Shaping a minibinder for a DUF302 domain-containing protein

Our target is a DUF302 domain-containing protein from Hyphomicrobiales, possibly just one domain of it: MTRALAMSLAALLLTSATALSQPLTTVESRFAVKETSDRLAAELEKRGIRIAARIDHAAAAKAVGLEMLATEVILFGNPRLGTPLMLAQPSVAIELPMKMLVWQDATGKVTIGYTPPSALKERHQITGQDEPLTAMAGALAGLAKAAGGQ

We start from this 94-residue minibinder: SDEALREFERRLREAKDEAEENYAIALRLAKRAGASRGEFRELLRKHKKSFRRQARGLAEDLLEELGGFSRREMERILRRIVREYNERVDELAP

Here is the predicted structure of the unmutated complex.
């Protein structure tokens, strides 16, 4: 009984740590950050998805005398998908429009990341809305794969 | 064509310049963190591997996108650019 309780507690701790360590869905990119970001923008335009903003965090850091590795975010939206979510739970609006992060790590590897829609559902306690959440997840996965050359 | 080949090389050199700048930043961050000689050696190795992969990816896409030059011409320029990158980061390494 005591050993079974200790093993169960260790399993719970490991599960919790794993959940905290993967906040984004990620895909490795074959390309540098600038190329990946440009490919993502081109794919959004091809699909008729409006780009709300492109943010170059490394350029912004440089402008104030700080350094960081290449890191870009593209914000893009589809009101057909986002509006049902906001009607169901207005607080999710802080997470919209959708966004995709492209960054280089210390080793030079380039990653594309996004918040999985299931995490938005959980964080904002959204009930229902499985169809728009599923559509959003599919769109994000397809965009990441195309931008990364996967 | 000469125009397509010049654009190809320009795009690869732009990528090389970006990669060199990013390596220089990574190097300064590692120095601030007190990295060991072994960690600097691994950093260099990984950045060379990453640029070679990324440069090849870009080159293959440009061969298809631009046209007007052969795979042999692509390979010749790509090898030169990767060599120049490797030499540059070797110079910057502690």
């Amino acid at each position: 009984m005591t050993r079974a309780l200790a093993m169960s507690l260790a399993a719970l701790l490991l599960t919790s740590a794993t959940a905290l360590s993967q906040p984004l869905t990620t895909v490795e990119s074959r390309f540098a950050v600038k190329e990946t970001s440009d490919r993502l923008a081109a794919e959004l335009e091809k699909r008729g998805i409006r780009i709300a903003a492109r943010i170059d965090h490394a350029a912004a850091a440089k402008a104030v005398g700080l350094e960081m590795l290449a890191t870009e975010v593209i914000l893009f939206g589809n009101p057909r998908l986002g509006t049902p979510l906001m009607l169901a739970q207005p607080s999710v609006a802080i997470e919209l429009p959708m966004k995709m992060l492209v960054w280089q790590d210390a080793t030079g590897k380039v990653t594309i990341g996004y918040t999985p829609p299931s995490a938005l559902k959980e964080r904002h306690q959204i009930t229902g809305q499985d169809e728009p959440l599923t559509a959003m997840a599919g769109a994000l996965a397809g965009l990441a794969k195309a931008a990364g050359g996967q | 064509s000469d125009e397509a080949l010049r654009e190809f090389e320009r795009r690869l050199r732009e990528a090389k310049d970006e990669a060199e700048e990013n390596y220089a930043i990574a190097l300064r961050l590692a120095k601030r963190a007190g990295a060991s000689r072994g960690e600097f050696r691994e950093l260099l190795r990984k950045h060379k591997k990453s640029f070679r992969r990324q440069a090849r990816g870009l080159a293959e896409d440009l061969l298809e996108e631009l046209g007007g030059f052969s795979r042999r011409e692509m390979e010749r320029i790509l090898r030169r650019i990767v060599r120049e990158y490797n030499e540059r980061v070797d110079e910057l390494a502690p």

The site is largely made of loops, around target residues 30–32, 67–70 and 106–107, with charged side chains nearby. Binder helix 1 lays Ile25 against target Glu67, Met68 and Leu69, while binder helix 2 runs past target Ala106, Thr107 and Gly108 toward Phe31. Every structure here is predicted, and every verdict on binding is computed from those models rather than measured. Each candidate alters the binder and is compared with the baseline, the best design so far.

We begin with Asn22→Asp, which is predicted to be tolerated. In helix 1, Asn22 hydrogen-bonds to target Gln104. Aspartate, similar in shape but lacking a side-chain donor, stays against Gln104 without that bond, and binder Glu21 loses its salt bridge to target Lys62. With no gain, we keep the starting design.

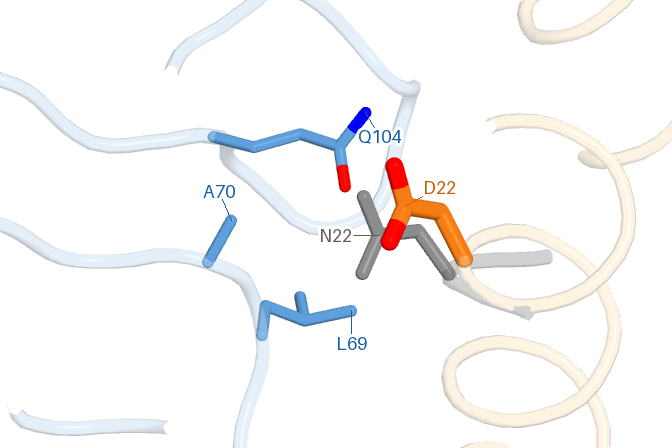
Asn22→Asp near target Leu69, Ala70 and Gln104, with the old side chain gray, the new one orange and target residues blue. These views use one predicted model apiece and draw its polar contacts as dashes; a bond that most other predictions lack is treated as absent in the text.

Next comes Ala26→Val + Arg53→Tyr, a pair predicted to be advantageous. In helix 1, alanine only grazes target Leu69 and Ala106, whereas the larger valine nestles against both. In helix 2, position 53 trades a salt bridge with target Glu28 for packing against target Arg30. The bridge from binder Glu21 to target Lys62 also disappears. Better hydrophobic filling may explain the gain, though neither change is tested alone. Both enter the baseline.

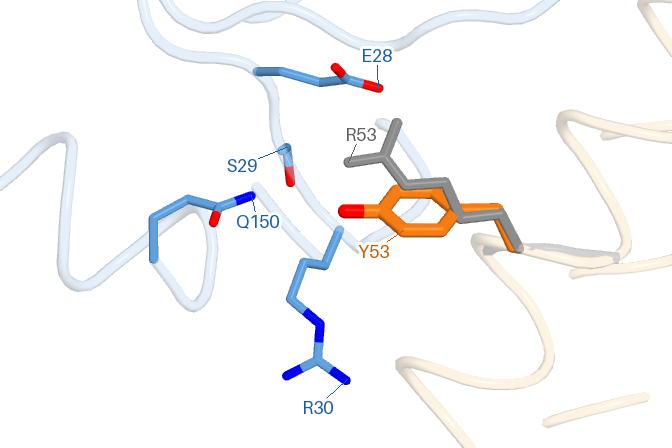
Arg53→Tyr near target Glu28 and Arg30, with the old binder laid onto the new pose.

Arg28→His + Glu42→Lys is predicted to be severely damaging. Arg28 in helix 1 had paired with target Glu67, while Glu42 in helix 2 had no consistent partner on the target. A shorter, mostly neutral histidine would struggle to keep that salt bridge, but this candidate cannot be placed reliably on the target, so the cause is uncertain. We drop both changes.

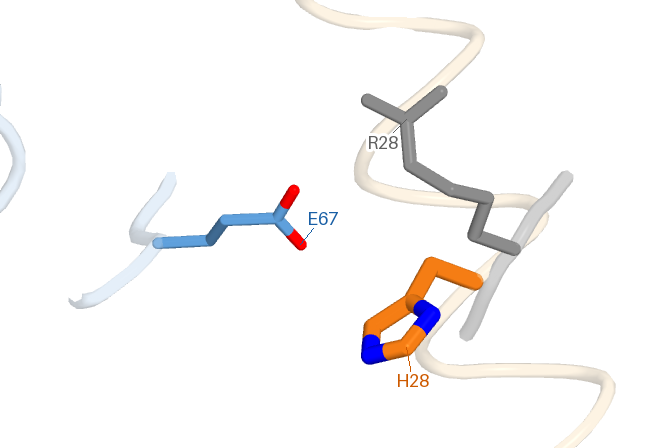
Arg28→His beside target Glu67.

For Ser50→Asn, the predicted effect is advantageous. This helix 2 position keeps its hydrogen bond to the backbone of target Thr107 and its contact with Gly108, and now reaches target Lys109 too. The longer amide seems to extend the contact without sacrificing the polar bond, and it joins the baseline.

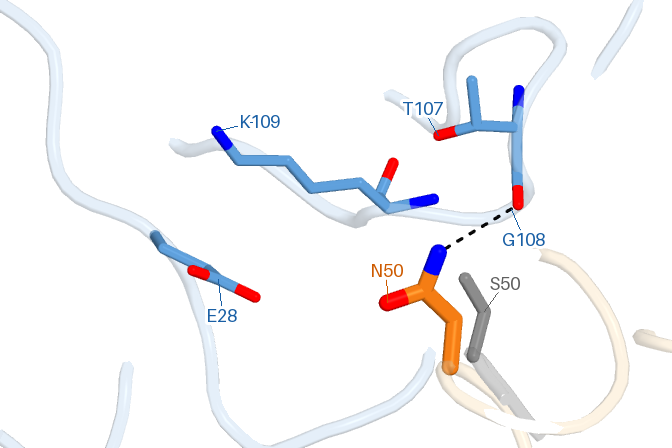
Ser50→Asn near target Thr107, Gly108 and Lys109.

A turn away on the same helix, Lys46→Gly + His47→Asn is predicted to be advantageous. Glycine gives up most of lysine's contact with target Thr107. Asn47 packs less widely than histidine, but keeps the hydrogen bond to the backbone of target Ala106, and its own backbone now bonds to that of Thr107. Binder Leu29 also settles against target Leu69. Perhaps smaller side chains let the helix approach the loop more closely. We carry the pair forward without dividing the credit.

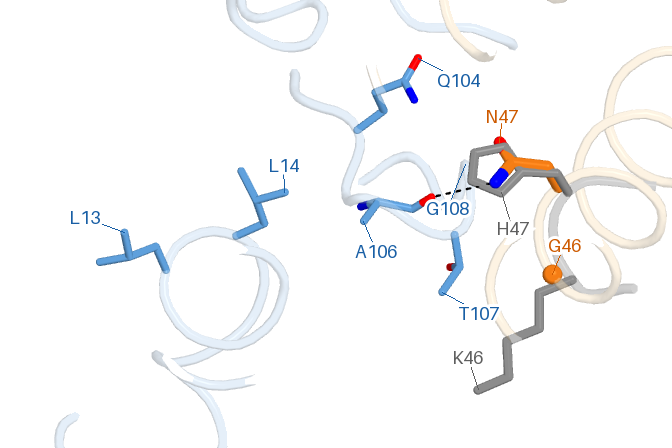
Lys46→Gly + His47→Asn near target Ala106, Thr107 and Gly108.

Back in helix 1, Glu18→Val + Arg32→Phe is predicted to be damaging. In this baseline, Glu18 only brushes target Lys34, and Arg32 only brushes target Glu67. Valine finds no lasting contact, while phenylalanine leans on target Arg3 and Ala6. Losing two complementary charges may matter even at a distance, but the contacts alone do not explain the decline. The baseline stands.

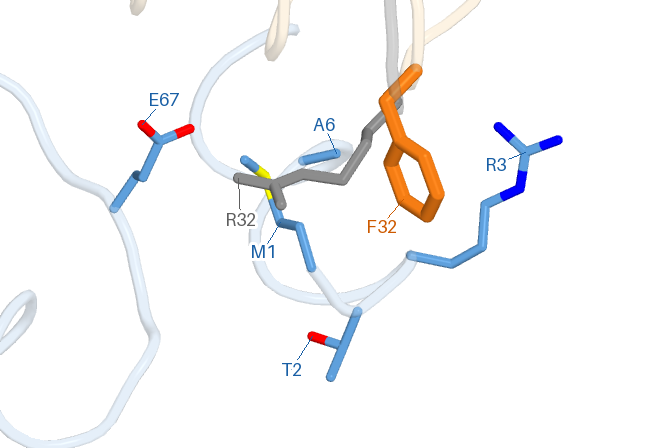
Arg32→Phe with target Arg3, Ala6 and Glu67.

Now take Tyr53→Lys + Asp61→Leu, which is predicted to be strongly damaging. Lys53 exchanges packing on target Arg30 for a salt bridge with Glu28. Further along helix 2, Asp61 had touched target Phe31 and paired with target Arg39, despite the like charge of nearby target Glu35. Leucine hardly reaches either charged residue. Putting a hydrocarbon in that polar setting is a plausible cause, although the two changes are not separated. Neither is kept.

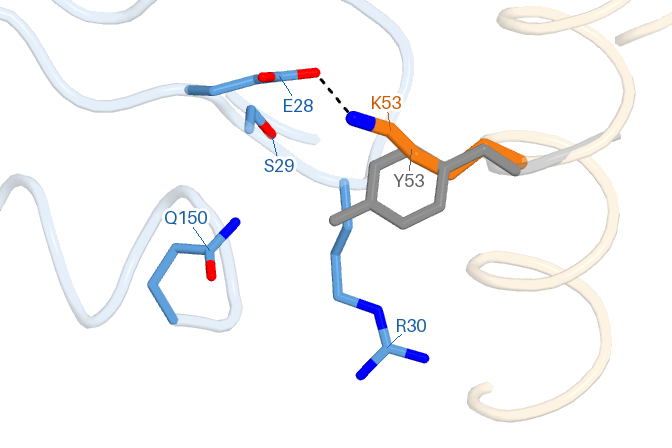
Tyr53→Lys near target Glu28 and Arg30.

Leu43→Met, in helix 2, is predicted to be tolerated. Both hydrophobic side chains rest on target Ala106, and the flexible methionine also reaches target Leu14. That extra contact brings no clear benefit, so leucine stays.

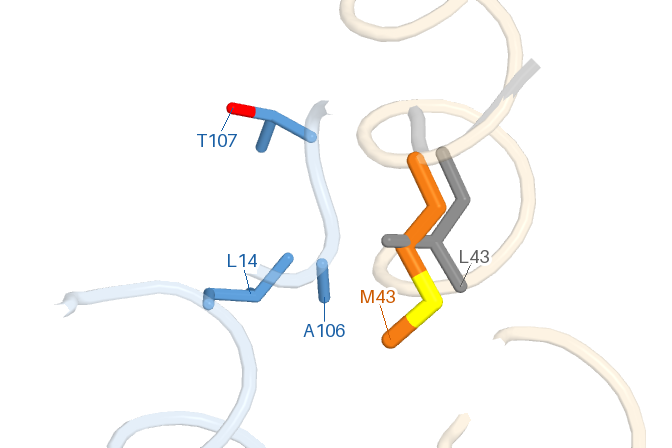
Leu43→Met near target Leu14, Ala106 and Thr107.

With Leu29→Gln + Tyr53→Arg, the result is predicted to be advantageous. In helix 1, leucine's packing on target Leu69 gives way to glancing contacts with Glu67 and Leu69. The restored Arg53 leaves target Arg30 and pairs with Glu28 again. Elsewhere, binder Asn22 gains contact with target Leu69 and a hydrogen bond to the backbone of Ala70, and binder Gln54 reaches target Ala32, although binder Asn50 loses target Lys109. This suggests a small resettling across the interface. The pair becomes our baseline.

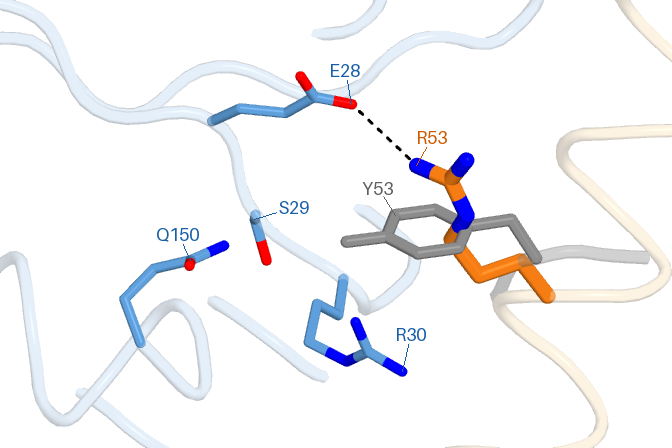
Tyr53→Arg near target Glu28 and Arg30.

Consider Arg53→Tyr + Gln54→Asn, neighbours in helix 2, which together are predicted to be damaging. Tyrosine again swaps the bridge to target Glu28 for contact with Arg30. Asn54 stays against target Phe31 and Ala32, but its hydrogen bond moves from the backbone of target Gly108 to that of Arg30. Binder Asn50 regains target Lys109, while binder Asn22 loses its bond to target Ala70. We retain the baseline.

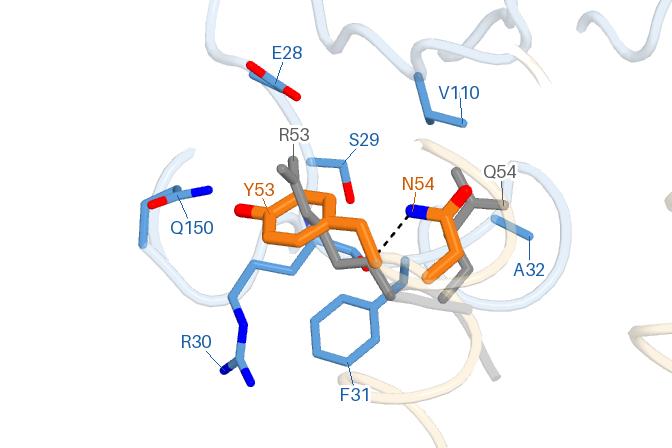
Arg53→Tyr + Gln54→Asn near target Glu28, Arg30, Phe31 and Ala32.

On its own, Gln54→Asn is predicted to be tolerated. The shorter amide makes the same switch of backbone partner and still lies against target Phe31 and Ala32. That points to tyrosine as the liability in the previous pair, at least in that setting. Gln54 remains.

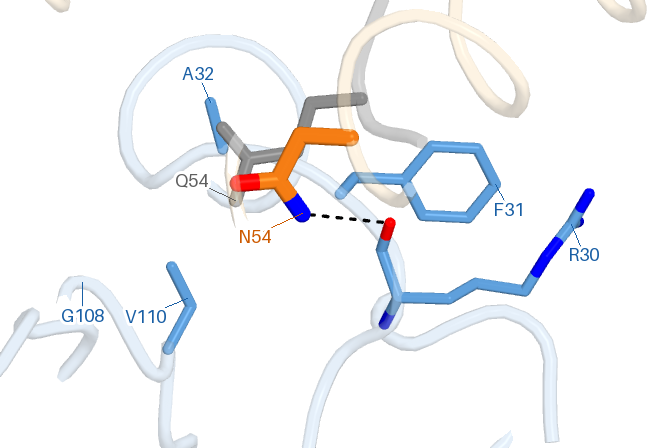
Gln54→Asn near target Arg30, Phe31, Ala32 and Gly108.

Arg32→Gln + Gly57→Arg is predicted to be damaging. Arg32 forms a salt bridge with target Glu67 in this baseline, and glutamine holds no stable contact. In helix 2, Gly57 scarcely meets target Phe31. Arginine there packs against target Arg30, Phe31 and Gly149 and bonds to the Gly149 backbone, but brings positive charge close to target Arg30 and Arg39. Binder Arg11 gains a bridge to target Glu35, while binder Arg53 loses its bridge to target Glu28 and binder Gln54 loses target Ala32. Repulsion and lost bridges may outweigh the additions, and we discard the pair.

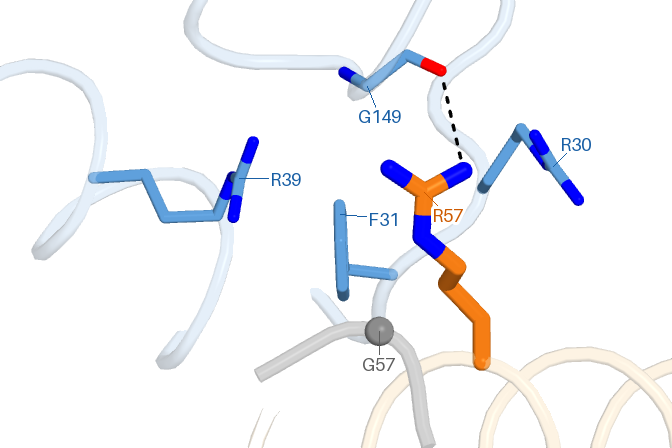
Gly57→Arg near target Arg30, Phe31, Arg39 and Gly149.

For Asn22→Lys + Asn50→Asp, the prediction is severely damaging. Asn22 had hydrogen-bonded to target Gln104 and the Ala70 backbone, and Asn50 to the backbone of target Thr107. Lysine is longer and charged, and aspartate lacks the amide's donor, so either might disturb those bonds. No dependable bound arrangement emerges to tell us which, and both asparagines stay.

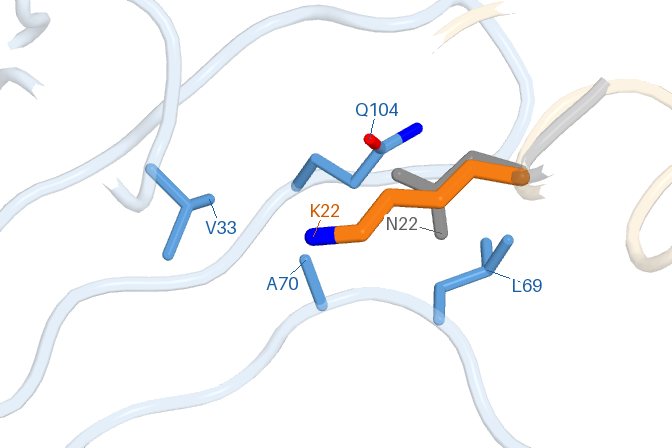
Asn22→Lys near target Leu69, Ala70 and Gln104, with the candidate laid onto the earlier design's pose.

In helix 2, Arg53→Glu + Leu58→Tyr is predicted to be tolerated. Reversing the charge removes the bridge to target Glu28 and leaves only a faint contact with target Arg30. Tyr58 rests on target Glu35, as leucine did. The bridge therefore seems dispensable, unless Tyr58 compensates for it. The baseline is unchanged.

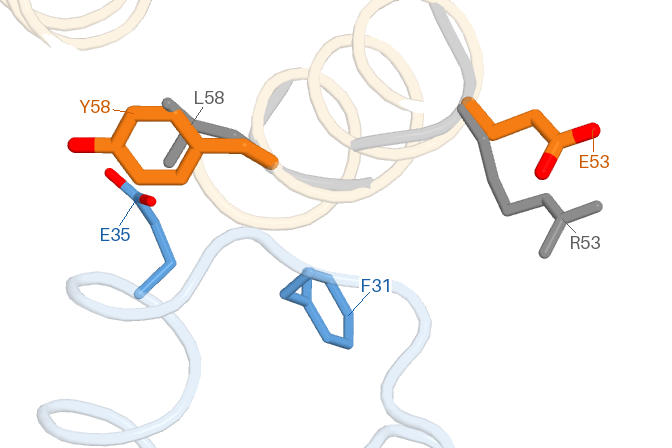
Arg53→Glu + Leu58→Tyr with target Phe31 and Glu35, the old binder laid onto the new pose.

Glu21→Lys + Gln54→Asn is predicted to be tolerated. In helix 1, Lys21 loses the salt bridge to target Lys62 and finds no replacement. Asn54 again bonds to the backbone of target Arg30 instead of Gly108, and binder Asn22 loses its bond to target Ala70. Since Asn54 alone was neutral, the Lys62 bridge appears to contribute little. Neither change is adopted.

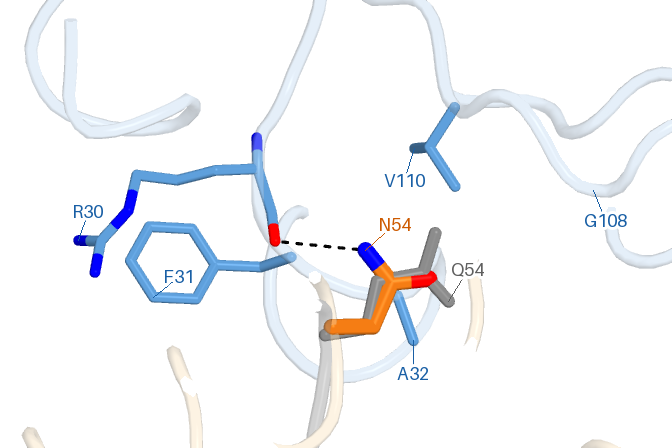
Gln54→Asn beside target Arg30, Phe31, Ala32 and Gly108.

The best design overall thus carries Ala26→Val + Leu29→Gln + Lys46→Gly + His47→Asn + Ser50→Asn, with position 53 back at arginine. It is predicted to be far better than the start, and its interface is modelled with confidence.

Here is its sequence: SDEALREFERRLREAKDEAEENYAIVLRQAKRAGASRGEFRELLRGNKKNFRRQARGLAEDLLEELGGFSRREMERILRRIVREYNERVDELAP

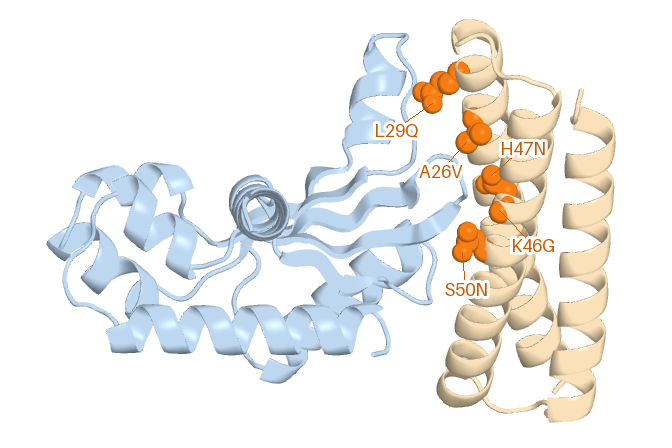
The final complex, with the target pale blue, the binder pale orange and side chains that differ from the start as orange spheres.

So what does this target want? The predictions favor compact hydrophobic side chains, with binder Ile25, Val26 and Leu43 covering the patch around target Leu69 and Ala106; methionine also serves at 43. Around them, they favor neutral amides that bond to the target's backbone: asparagine at binder positions 22, 47 and 50, and glutamine or asparagine at 54. Binder Gly46 and Gln29 belong to favorable pairs, but their separate worth is unknown.

The predictions also favor keeping binder Arg28 and Arg32 facing target Glu67, and binder Asp61 facing target Arg39, although this evidence comes from paired changes. Charge seems less constrained at binder positions 21 and 53, though arginine is preferred to tyrosine at 53 in the later design. What they advise against is stripping away the partners of target Glu67 and Arg39, crowding positive charge beside target Arg30 and Arg39, and replacing the binder's amides at 22 and 50 together with charged side chains.